# Fitting a nanobody to the helices of SoxS

How does a binder cover oily side chains without stranding the charges beside them? This largely helical site on the SoxS protein sets tryptophan, tyrosine and leucine among acidic residues, which need water or a polar partner.

Target sequence: MRRRCLPLLAALAAPRARAEEAVASFVMLERHDCPWCRRWLREVGEPAWNGSDLGRRAPLRRVDVAQDLPEDLRHLTAWRFTPTFVLFANGREVGRIIGYQADYFFWQQAEALLARLPPDSNRRDAR

Starting nanobody: DVQLQASGGGSVQAGGSLRLSCVASQNLSSRWLLGWYRQVPGSQRERVALIFRSITAYAGSVEGRFTISRDNAKNSIYLQMNNLKPEDSAVYYCRAVNGREYWGQGTQVTVSS

Modelled complex:
Amino acid sequence: MRRRCLPLLAALAAPRARAEEAVASFVMLERHDCPWCRRWLREVGEPAWNGSDLGRRAPLRRVDVAQDLPEDLRHLTAWRFTPTFVLFANGREVGRIIGYQADYFFWQQAEALLARLPPDSNRRDAR
Amino acid sequence: DVQLQASGGGSVQAGGSLRLSCVASQNLSSRWLLGWYRQVPGSQRERVALIFRSITAYAGSVEGRFTISRDNAKNSIYLQMNNLKPEDSAVYYCRAVNGREYWGQGTQVTVSS
């Protein structure tokens, strides 16, 4: 009747062979009434980001700055323009893309920004 | 200065396949952002697929059915379109960007039910 076998914390706290891919996130600070935010959504968009190799490493999280910021982002400062994209890794800001001009520059900046993430030693070879 | 020639459009029944090709007048290295767009009369041109270095991305409506690829030796960009639907009917344009933006003339795709 007692099911006390589950609460045993993993004594094998060794790092798993596969990295935890969800350690990064790509936060888009936006406003509903922002023309450049709408342009990014039309020209790049959430499906294209999340379906790319970059988006699989750092899934998109959309945050409307006209509302209260989520608790984990309350300390976020120094944004004056929307959209602003913030790359987080392990709870820390790695860097930003401020504004949106065109998809070419966005992808170039995004690739350079995500290159700052540590390499994933558990990544299997793509075949 | 860069010219893009699109081809491979045509008429096909729903469920069919087409392969679009776009040949560039000069070498398109991996630093070029390449893509396919489509437009139905009266609507804005929409992105269908892009390829940039190892990055590929697709519109949600075509994911799993369409595949963009490039052949740098032939200065060519391809769009393999499988399981075509009537809503895929449009003029398809290839696009190449490296600072400046270049467009192909378009190729018509018509999917009948």

All structures and outcomes here are computed, so read every binding effect as a prediction rather than a measurement. Numbering runs sequentially along each chain, with no antibody scheme, and substitutions always belong to the binder.

The starting nanobody is our first lead. Its L33, L50, F52, I55 and V97 gather around the target's Y104 and W107, while its R53 and R95 form salt bridges with the target's E111 and D103, respectively.

## 1. I55T/V97I/G99F

Is I55T/V97I/G99F worth synthesizing for tighter binding? No, it is predicted to bind worse. In the current lead, I55 in the CDR2 loop rests against the target's L54 and W107, while V97 and G99 in CDR3 meet and graze its Y104, respectively. The variant has no reliable pose, and no single substitution can be blamed.

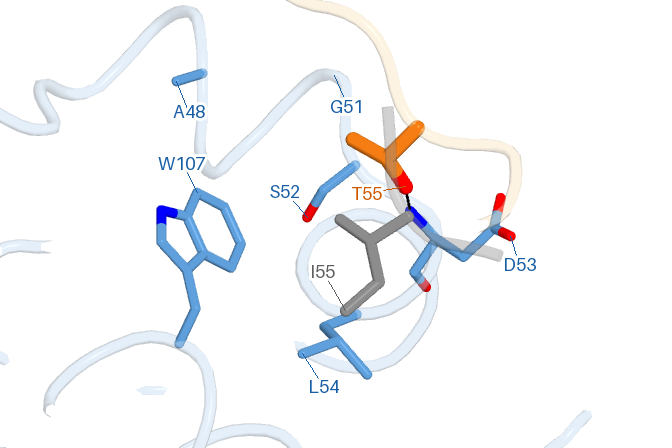
I55T near the target's L54 and W107, with the old side chain gray, the new one orange and target residues blue. Throughout, dashed lines are the polar contacts of just the one model drawn; the text follows the consensus of the predictions, so the two can differ.

## 2. I55L

What happens when the binder carries I55L? Predicted binding deteriorates sharply, and the model cannot place the binder with confidence. Leucine is as oily as isoleucine and should suit the target's L54 and W107, so the contacts offer no explanation.

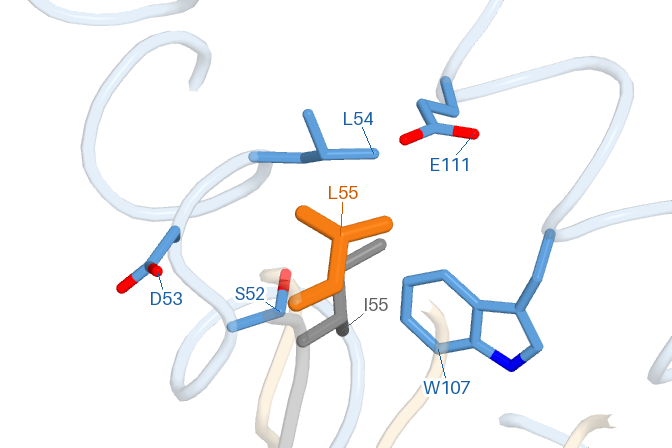
I55L beside the target's L54 and W107.

## 3. A57S

Does A57S affect binding? It isn't predicted to. This CDR2 alanine touches the target's A48. Serine hydrogen-bonds to that residue's backbone and meets the target's S52, while the binder's framework R47 also reaches A48. The new bond may merely repay the cost of taking a hydroxyl out of water. The lead stays.

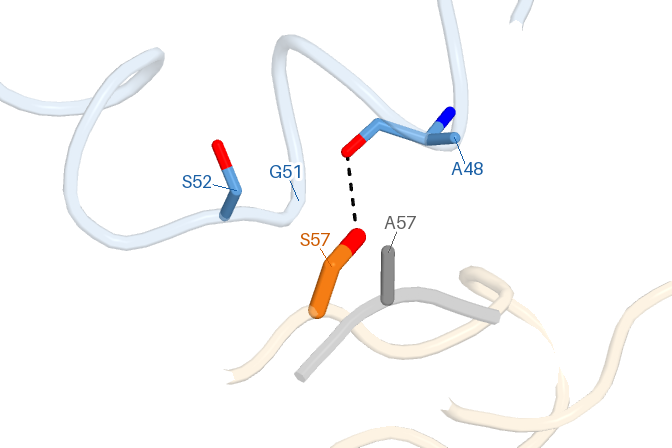
A57S with the target's A48, G51 and S52.

## 4. I55D

Would I55D be worth making? No, it is expected to bind far worse, with no dependable pose. Aspartate brings a charge to where isoleucine covers the target's L54 and W107, and burying it there is probably costly.

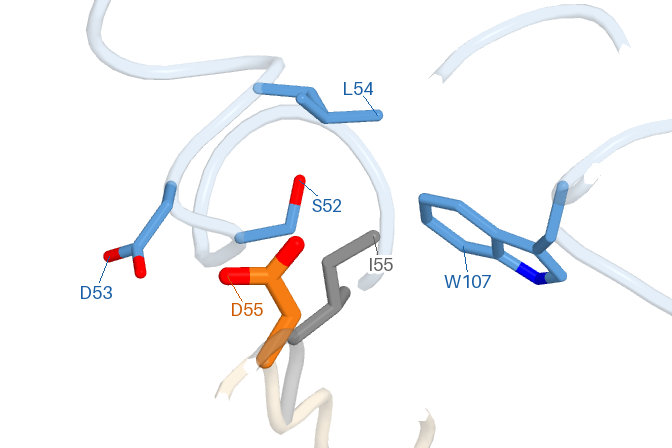
I55D laid onto the lead's pose, near the target's D53, L54 and W107.

## 5. L50Y

How does binding respond to L50Y? It weakens in the prediction, and the pose becomes uncertain. L50 in CDR2 lies against the target's W107, where a larger ring tipped with a hydroxyl may not fit.

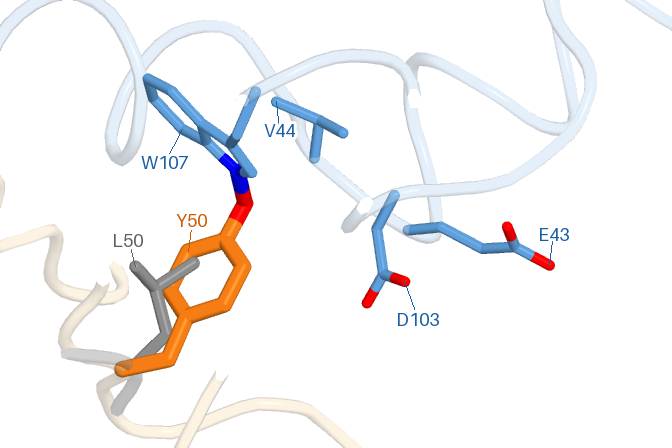
L50Y near the target's D103 and W107.

## 6. F52N/R53N/R95S

Does F52N/R53N/R95S change binding? It seems to: predicted binding falls steeply, and no convincing pose remains. The design removes the CDR2 ring that covers the target's W107 and Q108, along with both arginines that pair with its E111 and D103. Any of these losses could matter.

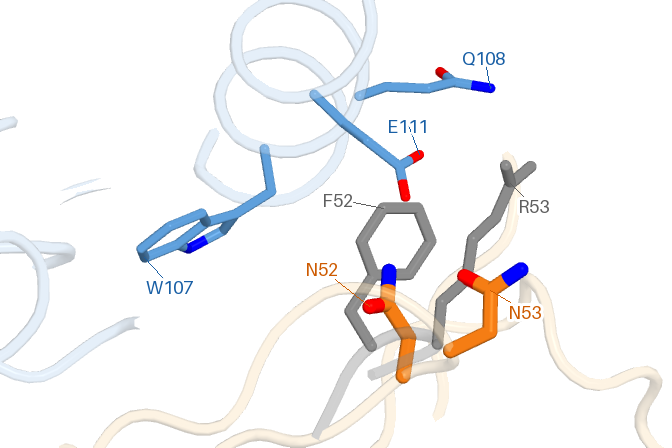
F52N and R53N laid onto the lead's pose, with the target's W107, Q108 and E111.

## 7. L33Y

Does L33Y merit synthesis? Probably not; predicted binding is about level. Tyrosine keeps this CDR1 leucine's contacts with the target's Y104 and W107 and adds a hydrogen bond to its D103. However, the binder's N98 loses its bond to the target's Y104, which may cancel the gain.

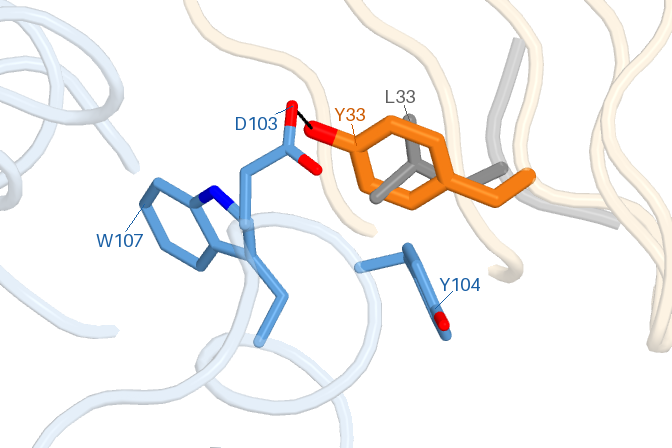
L33Y among the target's D103, Y104 and W107.

## 8. F52H

What does F52H do to binding? The model expects a severe loss and settles on no clear pose. Histidine keeps a ring but is more polar than phenylalanine, probably making it a poorer cover for the target's W107 and Q108.

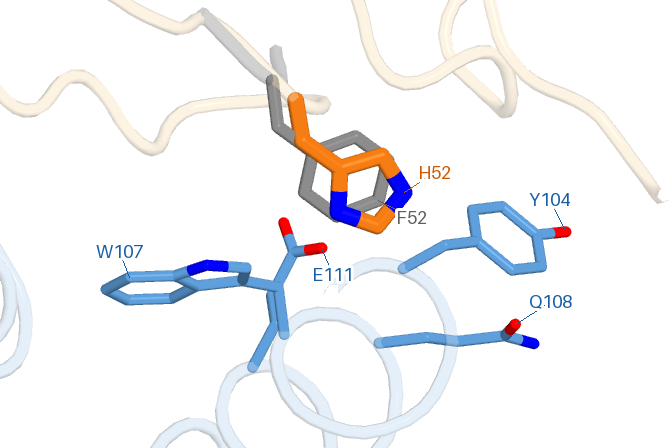
F52H near the target's W107, Q108 and E111.

## 9. L33I/I55S/A57L

Does L33I/I55S/A57L make a difference? Apparently so: computed binding is much weaker, without a trustworthy pose. The design reshapes the contact with the target's Y104 and W107, withdraws oily surface from its L54, and adds bulk by its A48. These effects cannot be separated.

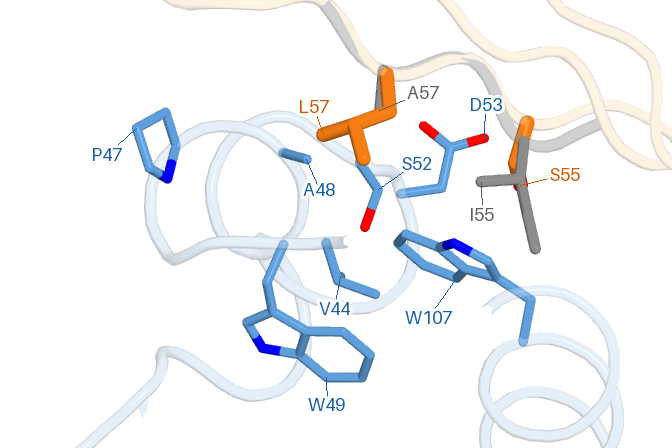
I55S and A57L laid onto the lead's pose, near the target's A48, S52 and W107.

## 10. G99L

Is G99L worth trying at the bench? Probably not; modelled binding looks unchanged. Glycine at this CDR3 position only brushes the target's Y104, and leucine finds no lasting contact, so its extra surface seems to go unused.

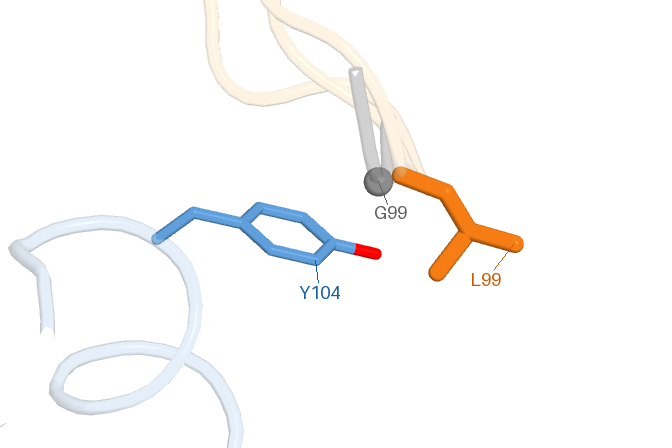
G99L and the target's Y104.

## 11. N98M

What happens to binding with N98M? It is predicted to stay level. Asparagine in CDR3 hydrogen-bonds to the target's Y104, whereas methionine only skims it. That bond therefore seems to contribute little.

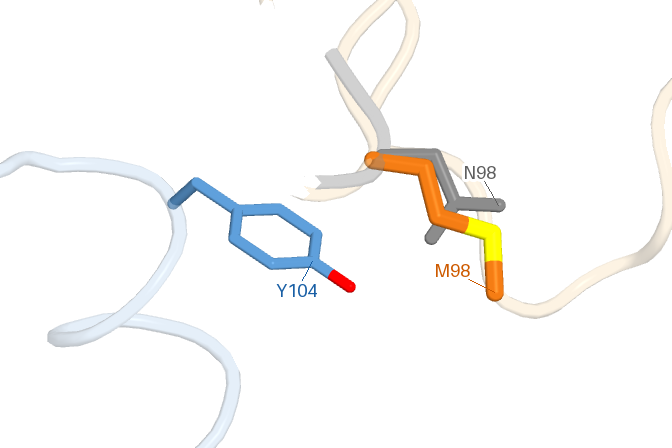
N98M beside the target's Y104.

## 12. R95Y

Does R95Y alter binding? It seems to: predicted binding weakens greatly, and the binder's placement becomes unreliable. Neutral tyrosine cannot replace the salt bridge from this CDR3 arginine to the target's D103, suggesting that the charge pair is an anchor.

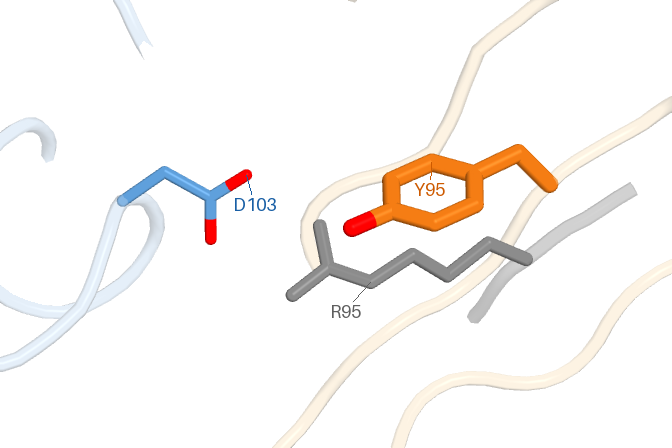
R95Y and the target's D103.

## 13. I55L/T56H/A57S

Is I55L/T56H/A57S worth synthesizing? Yes, it is predicted to bind better, and it becomes the current lead, with all three substitutions carried forward.

L55 keeps the contacts with the target's L54 and W107. Where T56 only grazes the target's G51 and S52, the backbone of H56 forms hydrogen bonds with its D53, including one to its backbone. S57 again bonds to the target's A48 backbone, and the binder's R47 gains contact with A48 while losing a bond to the target's E43 backbone.

Alone, I55L is strongly unfavorable and A57S neutral, so these CDR2 neighbors appear to depend on one another. Histidine may help seat the loop, but no design isolates it.

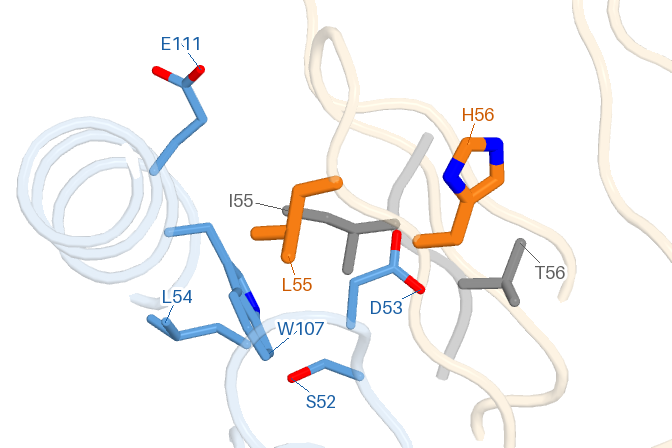
I55L and T56H with the target's D53, L54 and W107.

## 14. N98R

How does the new lead fare with N98R? Predicted binding holds steady. Like methionine, arginine gives up the hydrogen bond to the target's Y104 and makes only glancing contact, again suggesting a tolerant position.

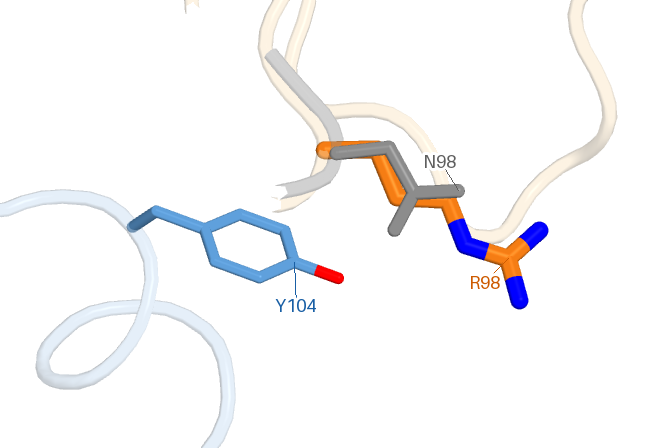
N98R beside the target's Y104.

## 15. Y58T

Does Y58T affect binding? It appears to: modelled binding weakens. This CDR2 tyrosine lightly touches the target's P47 and G51, and threonine retains only the touch on G51. So small a change hardly explains the result, though the ring may support the loop.

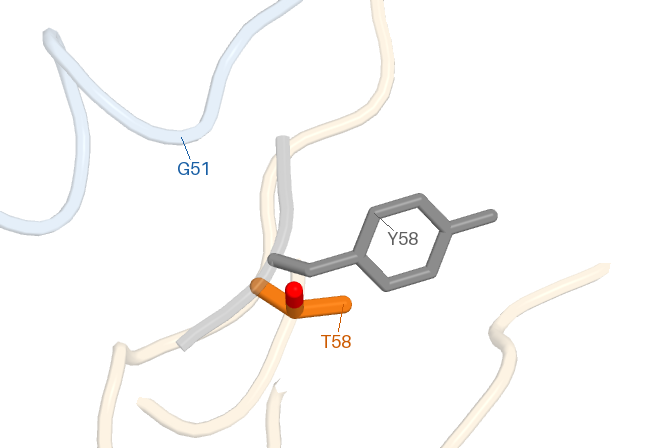
Y58T near the target's G51.

## 16. F52Y

Would F52Y repay synthesis? No, it is expected to bind worse. In the current lead, F52 lies against the target's Q108 and E111, as does tyrosine. The binder's R31, however, loses a backbone hydrogen bond to the target's Y104, so the added hydroxyl may disturb the nearby fit.

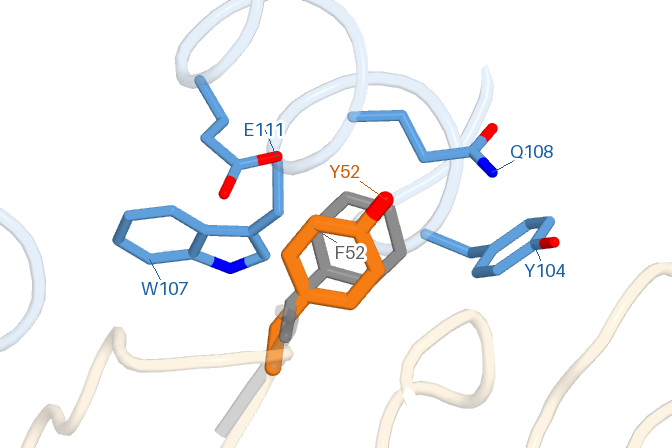
F52Y with the target's Y104, W107, Q108 and E111.

## 17. L33V

What follows from L33V? Predicted binding improves, and this design becomes the current lead. Valine keeps contact with the target's Y104 but releases its W107, which the binder's S57 now touches. The binder's R31 backbone and N98 switch their hydrogen bonds from the target's Y104 to its Q108. The smaller side chain may let the loops settle differently.

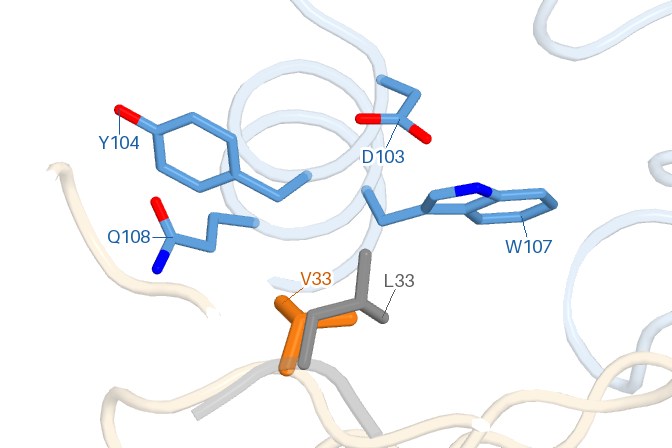
L33V near the target's Y104, W107 and Q108.

## 18. F52L

Does F52L influence binding? It seems to: computed binding improves, so the lead now carries it too. Leucine keeps the contacts with the target's Q108 and E111 and also reaches its W107. A flexible, nonpolar side chain probably follows this surface better than a flat ring.

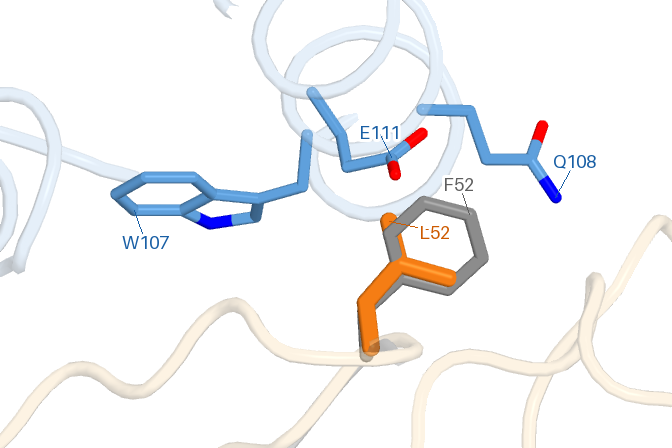
F52L against the target's W107, Q108 and E111.

## 19. R53Y/H56R/V97F

Is R53Y/H56R/V97F worth making? No, predicted binding is far worse, and no credible pose emerges. The design removes the salt bridge to the target's E111, replaces a histidine whose side chain now also bonds to its D53, and enlarges the residue against its Y104. Their individual costs are unknown.

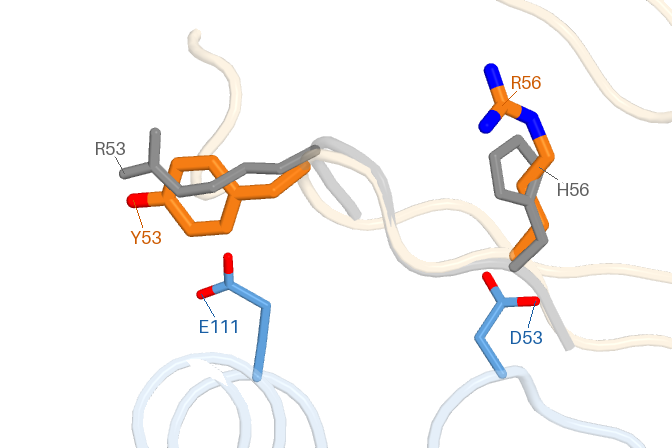
H56R and R53Y laid onto the lead's pose, with the target's D53 and E111.

## What does this target want?

The best design is number 18, carrying L33V/F52L/I55L/T56H/A57S. It has a confidently modelled interface and is predicted to bind far better than the starting nanobody.

Final sequence: DVQLQASGGGSVQAGGSLRLSCVASQNLSSRWVLGWYRQVPGSQRERVALILRSLHSYAGSVEGRFTISRDNAKNSIYLQMNNLKPEDSAVYYCRAVNGREYWGQGTQVTVSS

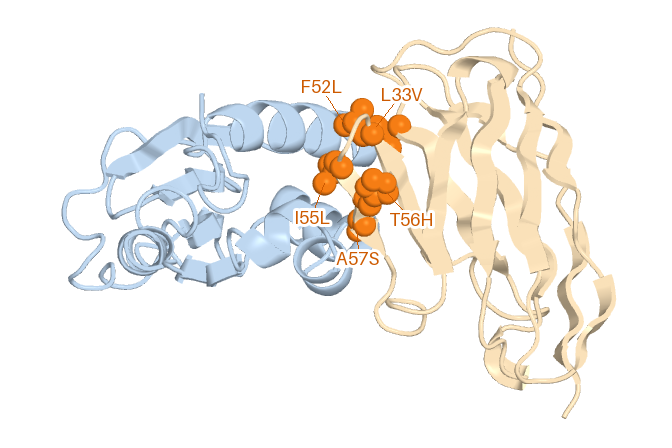
The final complex, with the target pale blue, the binder pale orange and the side chains that differ from the start as orange spheres.

The predictions favor medium-sized, nonpolar side chains around the target's W107, supplied by the binder's L50, L52 and L55, with V33 and V97 against the target's Y104. Leucine at 55 is favored only in the company of H56 and S57, which hydrogen-bond to the target's D53 and A48.

They also favor keeping the binder's Y58 and both salt bridges: R95 to the target's D103 and, on less direct evidence, R53 to its E111. The substitutions tried at binder positions 98 and 99 make little difference alone. The choices to avoid, by these predictions, are tyrosine at 50 or 95, polar rings at 52 and a negative charge at 55.